How can a small helical protein grip a surface that mixes oily side chains with charged ones? The target, a DUF4174 domain-containing protein from Maribacter, offers tryptophan, methionine and proline alongside lysine, arginine and aspartate. A binder has to cover the first group without leaving the second cut off from both water and a partner.

The target sequence is: MKRTIPLAIILLFLYTQKMYSQNLSDYTWKNRILILTDTDSERSSSKRAFDLVNSQLNSWQERDVVVLFLFNKNLTTISQERINYEREFPEKFNGYILIGKDGGIKLKETYPLIPKKVFDLIDGMPMRQAEMRANNDQ

The starting minibinder, 68 residues long, is: LRFIRVLRRFLRTPETDLAERERLVDELERLANSGDAPDADTERDFQKFARHRRRELEEAQARARAAQ

The predicted pose of the binder on its target:
Amino acid sequence: MKRTIPLAIILLFLYTQKMYSQNLSDYTWKNRILILTDTDSERSSSKRAFDLVNSQLNSWQERDVVVLFLFNKNLTTISQERINYEREFPEKFNGYILIGKDGGIKLKETYPLIPKKVFDLIDGMPMRQAEMRANNDQ
Amino acid sequence: LRFIRVLRRFLRTPETDLAERERLVDELERLANSGDAPDADTERDFQKFARHRRRELEEAQARARAAQ
């Protein structure tokens, strides 16, 4: 059986791979980002923090927070999809980082994750206050 | 606040529905400049969000024209 792969199919394949690349900047002006870091290959710290996130998932989702994982300079989603980024993050940091919708780092704290601290910080932001008012107007 | 409601509708609108997205961006810009915001910091944020949505829409419109 012969299957020829014409040049057009090869080019489409390369094009679709480029289309599915994810960039950290894609979240700017859409989501807040909680980055869970690890310093060892077991990734135990970020897994424990993520369990805590899931125990209050509705609260994080209400604040438009997306969780990403950082280990050995690799930034990934929960499904292990690679996220490209150009900014610097602290090396050998074992904690969590909050990035606001404007792309700025708003919080950098060592573990354990303290959701109330993060929620209180977010809830003090002008855009979050506008979001909460919009929810109440409905 | 109406700005947030319109922004959420924009983000839920399919990227291929350029006509609706354009209508929503027009409304975002109008609201950001019409005093819908409760204070100056929020107004600045509204304007930044609206500018980004306008840029995003313009890029999508350009891609659609190139694909004709």

All structures and effects on binding here are computed, so they are plausible estimates and not measurements.

At the start, binder helix 3 lies across target W29, K30, P126 and M127, while helix 1 and the N-terminus meet the target helix from M127 to D137. Every substitution is in the binder, and each mutant is made from, and compared with, the best design so far.

Q: Do T to D at position 16 and F to E at position 49 together weaken or strengthen binding?

A: They greatly weaken predicted binding, leaving no reliable docking arrangement. Binder T16, in a loop, has no lasting target contact, whereas F49 in helix 3 rests against target W29, K101 and M127. Burying a carboxylate there is probably costly, though the two substitutions are not tested separately.

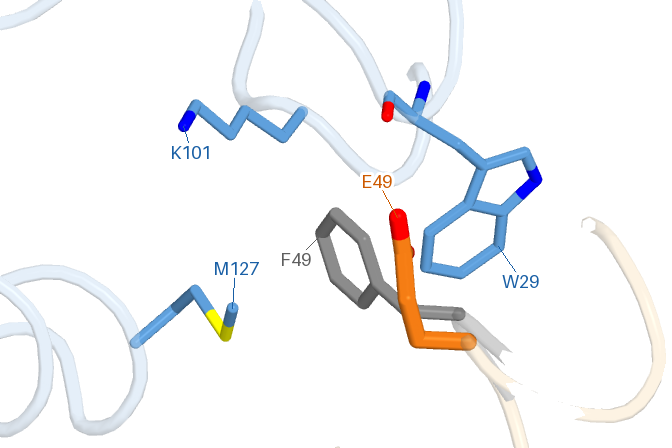
F to E at position 49, overlaid on the earlier pose, with the old side chain gray, the new one orange and target W29, K101 and M127 blue. Here and below, any dashes link polar atoms that lie close in one sampled model; some don't hold up in repeat predictions, and the text doesn't count them.

Q: What happens to binding with L to D at position 1?

A: It is predicted to improve, and we keep the substitution. The terminal leucine touches target A130 and makes a backbone hydrogen bond to D137. Aspartate instead forms a salt bridge with target R133, plausibly a better use of this chain end.

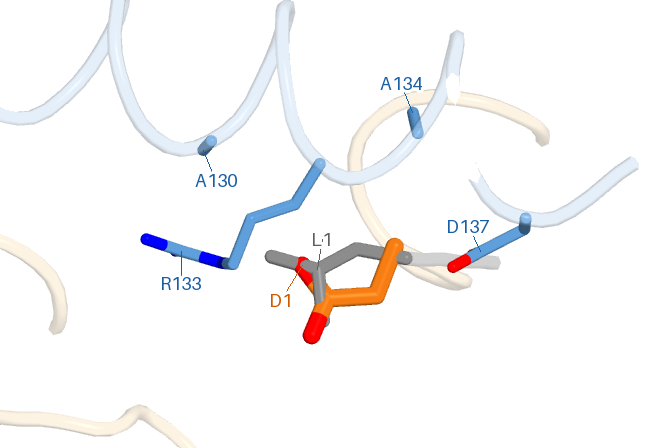
L to D at position 1, with target A130, R133, A134 and D137.

Q: Would R to G at position 53 count as affinity maturation?

A: No, it erodes predicted affinity. The arginine only grazes target T28, W29 and K30, but glycine keeps no regular contact, and binder I4 loses touch with target M127. Glycine may also loosen helix 3.

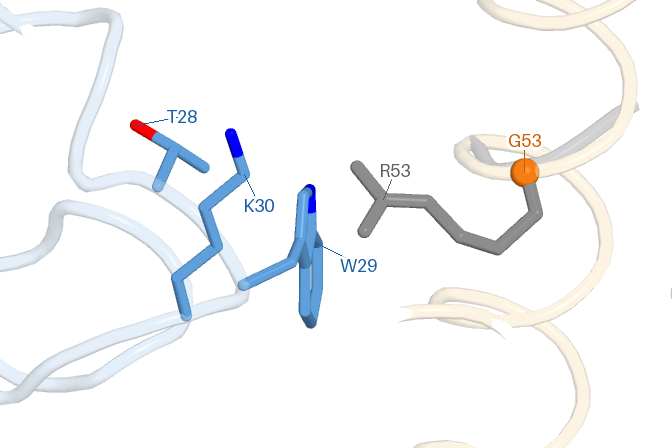
R to G at position 53, with target T28, W29 and K30.

Q: Is D to I at position 41 tolerated without loss of affinity?

A: No, modelled affinity falls. Both side chains lie against target P126 from helix 3, so the contacts do not explain the loss.

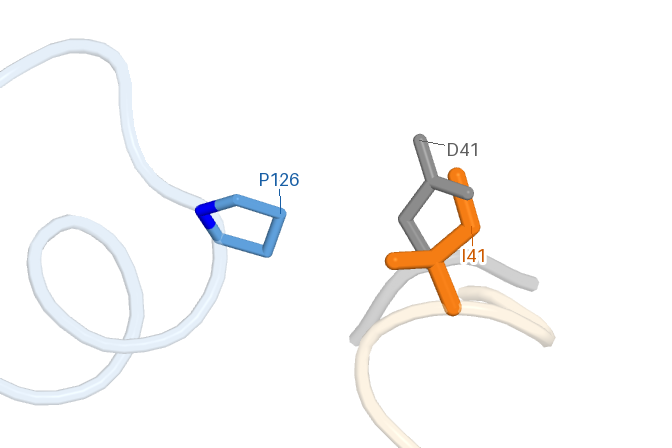
D to I at position 41, beside target P126.

Q: Is binding stronger or weaker with F to D at position 46 plus R to G at position 53?

A: Much weaker in the prediction, with no dependable placement of the binder. Binder F46 covers target M127 and A130, a nonpolar patch that should suit aspartate poorly. The glycine costs less by itself, so the aspartate probably adds damage.

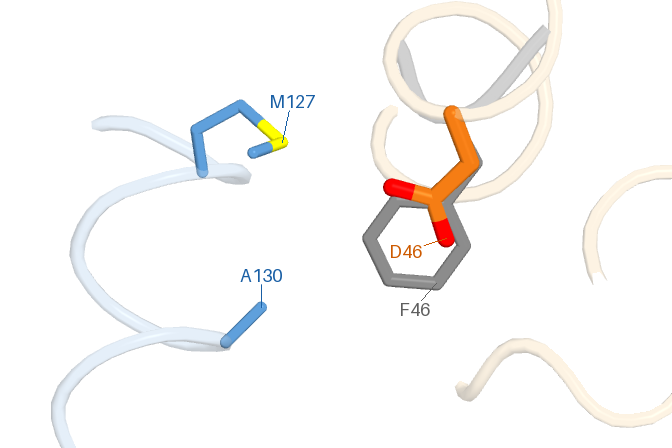
F to D at position 46, overlaid on the earlier pose, with target M127 and A130.

Q: What does D to F at position 45 do to binding?

A: Computed binding gets much weaker. The aspartate in helix 3 touches target M127. Phenylalanine meets target D102 and P126 instead, and binder D41 loses its contact with that proline, suggesting that the ring crowds its neighbor out.

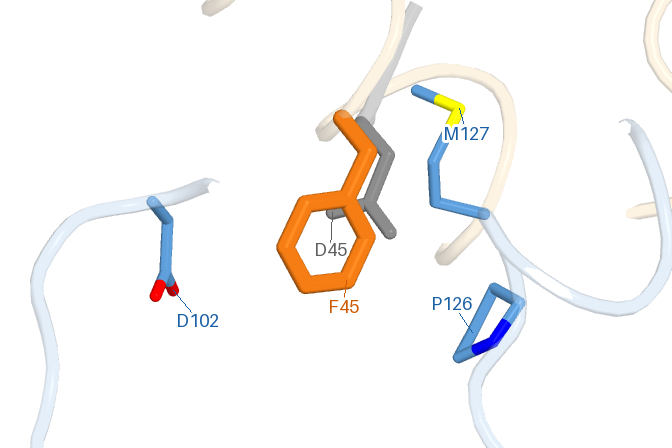
D to F at position 45, with target D102, P126 and M127.

Q: Does D to G at position 1 mature affinity?

A: No, affinity is expected to drop. Glycine merely brushes target A134 and D137, and the missing salt bridge to target R133 is the likely cost.

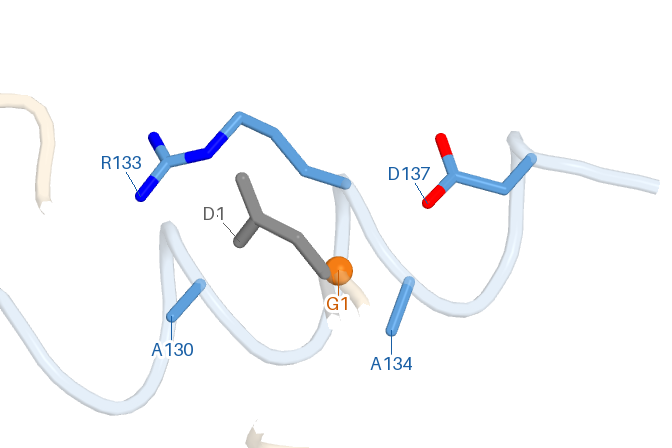
D to G at position 1, with target A130, R133, A134 and D137.

Q: Can the binder take D to V at position 1 and T to V at position 42 without losing affinity?

A: No, predicted affinity falls sharply, and the complex becomes uncertain. Valine cannot replace the salt bridge from binder D1 to target R133. It also removes the hydroxyl of binder T42, which skims target P126 and R133 from helix 3. Either loss could contribute.

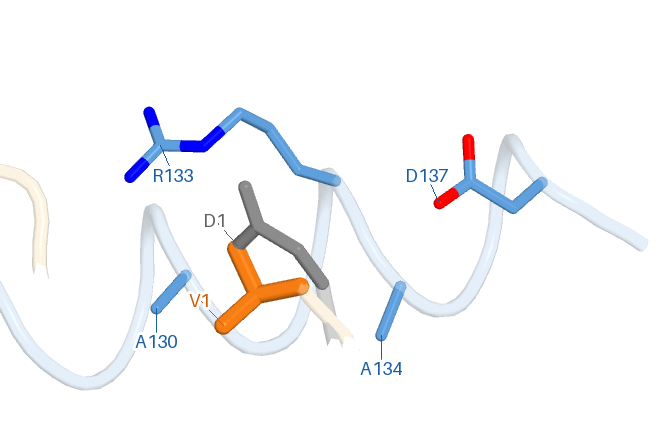
D to V at position 1, with target A130, R133, A134 and D137.

Q: Does R to Y at position 5 weaken or strengthen binding?

A: Neither; modelled binding is about steady, and arginine stays. In helix 1, it forms a salt bridge with target D137. Tyrosine leans on that residue and hydrogen-bonds to the backbone of target A134, apparently an even trade.

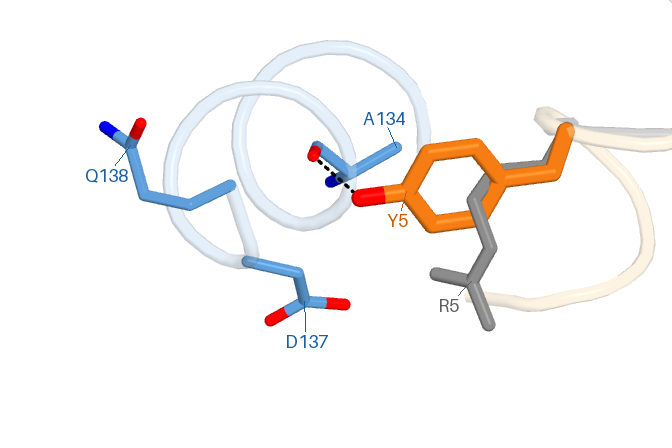
R to Y at position 5, with target A134, D137 and Q138.

Q: What happens if we go with D to V at position 41?

A: Predicted binding gets far weaker. Valine, like aspartate, touches target P126, but binder I4 loses target M127. Valine and isoleucine both branch near the backbone and lack charge, so this early part of helix 3 may prefer a polar residue.

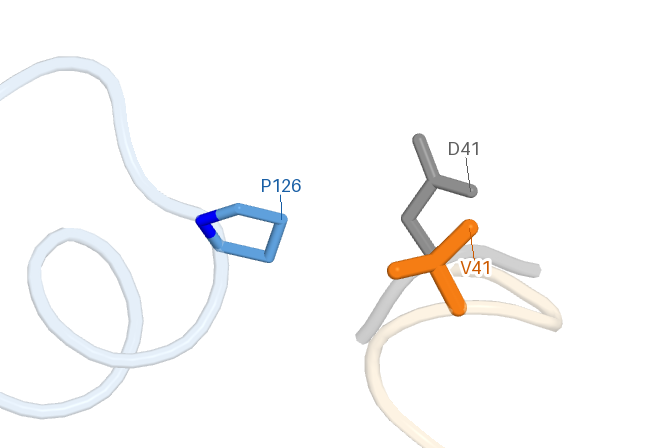
D to V at position 41, beside target P126.

Q: Would H to S at position 52 be an affinity-maturing change?

A: No, it severely erodes computed affinity, and no convincing pose remains. The histidine in helix 3 both lies against target W29 and hydrogen-bonds to it. Serine is probably too short to do both jobs.

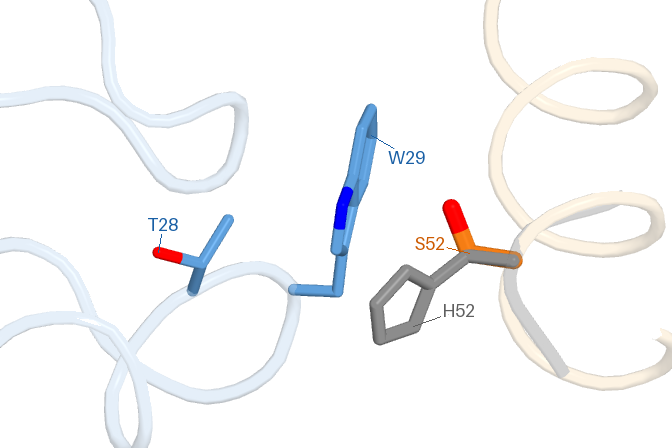
H to S at position 52, overlaid on the earlier pose, with target T28 and W29.

Q: Are L to G at position 7 and F to Y at position 46 tolerated together?

A: No, the predicted loss of affinity is large, and the binder has no settled placement. Binder L7 hardly reaches target M127, but glycine could destabilize helix 1. Tyrosine adds a hydroxyl where binder F46 meets nonpolar target M127 and A130. We cannot apportion the blame.

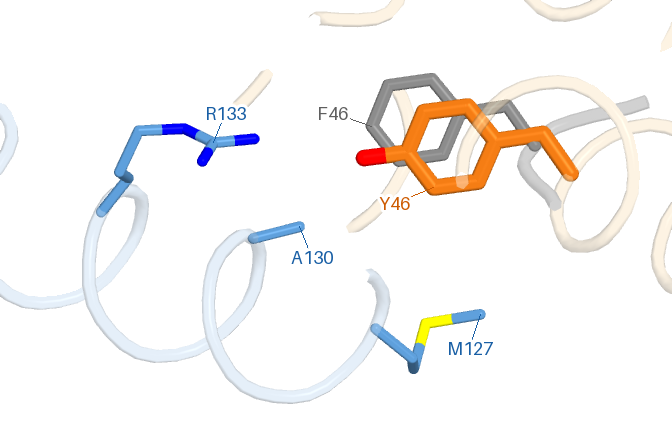
F to Y at position 46, with target M127, A130 and R133.

Q: Does F to A at position 49 strengthen or weaken binding?

A: It greatly strengthens predicted binding, and this mutant becomes the best design so far. Phenylalanine touches target W29, K101 and M127, while alanine touches only W29. Elsewhere, however, binder D45 now reaches target W29, binder H52 rests on target T28, and binder R53 hydrogen-bonds to that threonine's backbone. Removing bulk seems to let helix 3 settle against the target loop, so a side chain with many contacts can still be in the way.

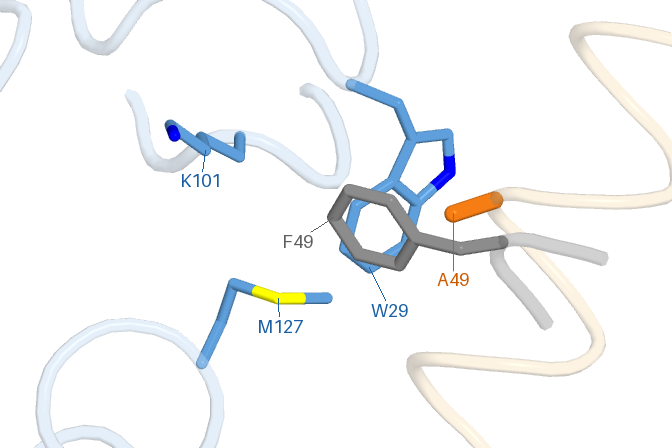
F to A at position 49, with target W29, K101 and M127.

Q: How does binding respond to D to E at position 45?

A: It weakens in the model. Glutamate keeps the aspartate's contact with target W29, touches M127 and hydrogen-bonds to that methionine's backbone, but the binder sits differently. The longer side chain may gain these contacts at the expense of overall fit.

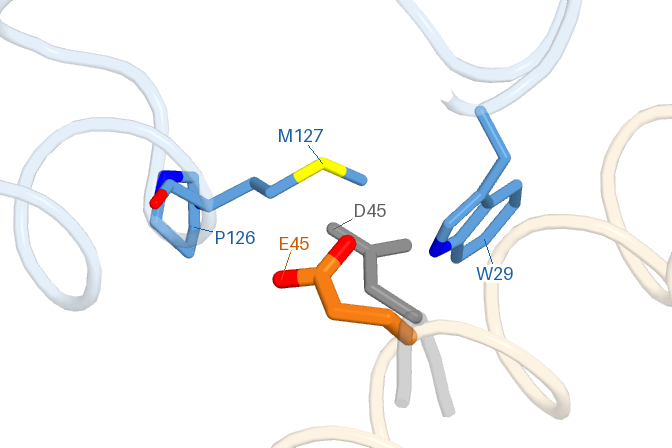
D to E at position 45, with target W29, P126 and M127.

Q: Would T to M at position 42 mature affinity?

A: No, expected affinity drops steeply. Threonine only skims target P126 and R133, whereas methionine presses against both and A130. The added contacts do not explain the loss, though crowding is possible.

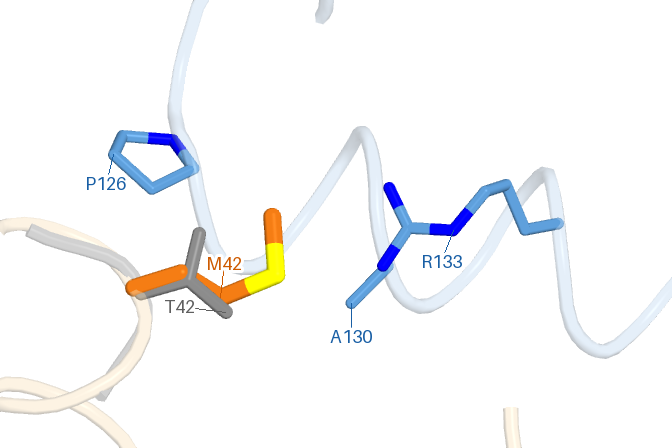
T to M at position 42, with target P126, A130 and R133.

Q: Is affinity preserved with L to I at position 11 and R to H at position 53?

A: Yes, predicted affinity even improves, and both substitutions carry forward. Isoleucine in helix 1 touches target K30, as leucine does. Histidine gives up the arginine's hydrogen bond to the target T28 backbone, keeps the one to the W29 backbone, and nestles against W29 and K30. Binder E56 also gains a salt bridge with target K30. The fit around this loop appears better, but neither substitution can take sole credit.

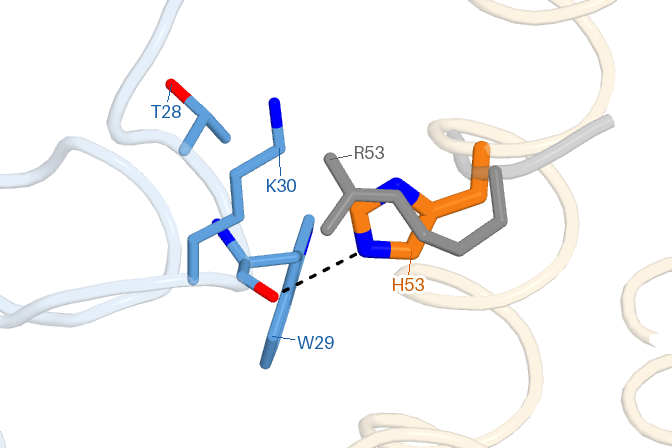
R to H at position 53, with target T28, W29 and K30.

Q: Do D to G at position 1 and R to H at position 5 weaken or strengthen binding?

A: Neither; computed binding is roughly unchanged, and the pair is not kept. Glycine loses the salt bridge to target R133 but also removes a negative charge near target D137. Histidine touches target A134 and hydrogen-bonds to D137, which the arginine by now scarcely reaches. These effects may cancel.

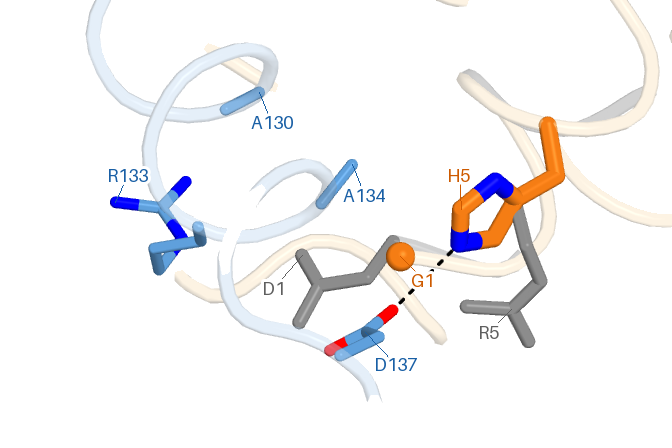
D to G at position 1 and R to H at position 5, with target A130, R133, A134 and D137.

The best design overall carries L to D at position 1, L to I at position 11, F to A at position 49 and R to H at position 53. It is predicted to bind far better than the start, with a confidently modelled interface.

Its sequence is: DRFIRVLRRFIRTPETDLAERERLVDELERLANSGDAPDADTERDFQKAARHHRRELEEAQARARAAQ

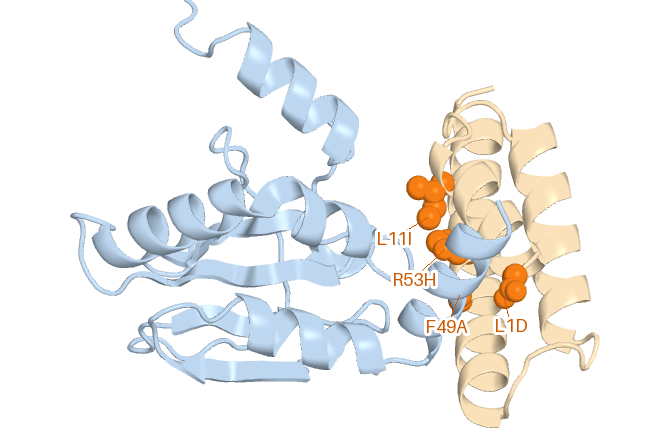
The final complex, with the target pale blue, the binder pale orange and side chains that differ from the start as orange spheres.

The predictions favor a binder whose helix 3 fits closely around target W29: a small alanine at position 49, histidine at 52 and a short aspartate at 45. Around target K30, they favor binder H53 and I11, tested only together, with E56 supplying the opposite charge. Along the target helix, binder F46 covers M127 and A130, and binder I4 adds nonpolar contact with A130 and A134. Aspartate is preferred at binder position 41, beside target P126, and at position 1, where it pairs with target R133.

The predictions disfavor branched hydrophobic residues at binder position 41, larger side chains at 42 and 45, a bulky ring at 49, serine at 52 and glycine at 53. Acidic residues at 46 and 49 also look risky, although that evidence comes from double mutants. On this surface, a side chain that lets its neighbors fit can be worth more than one that makes extra contacts of its own.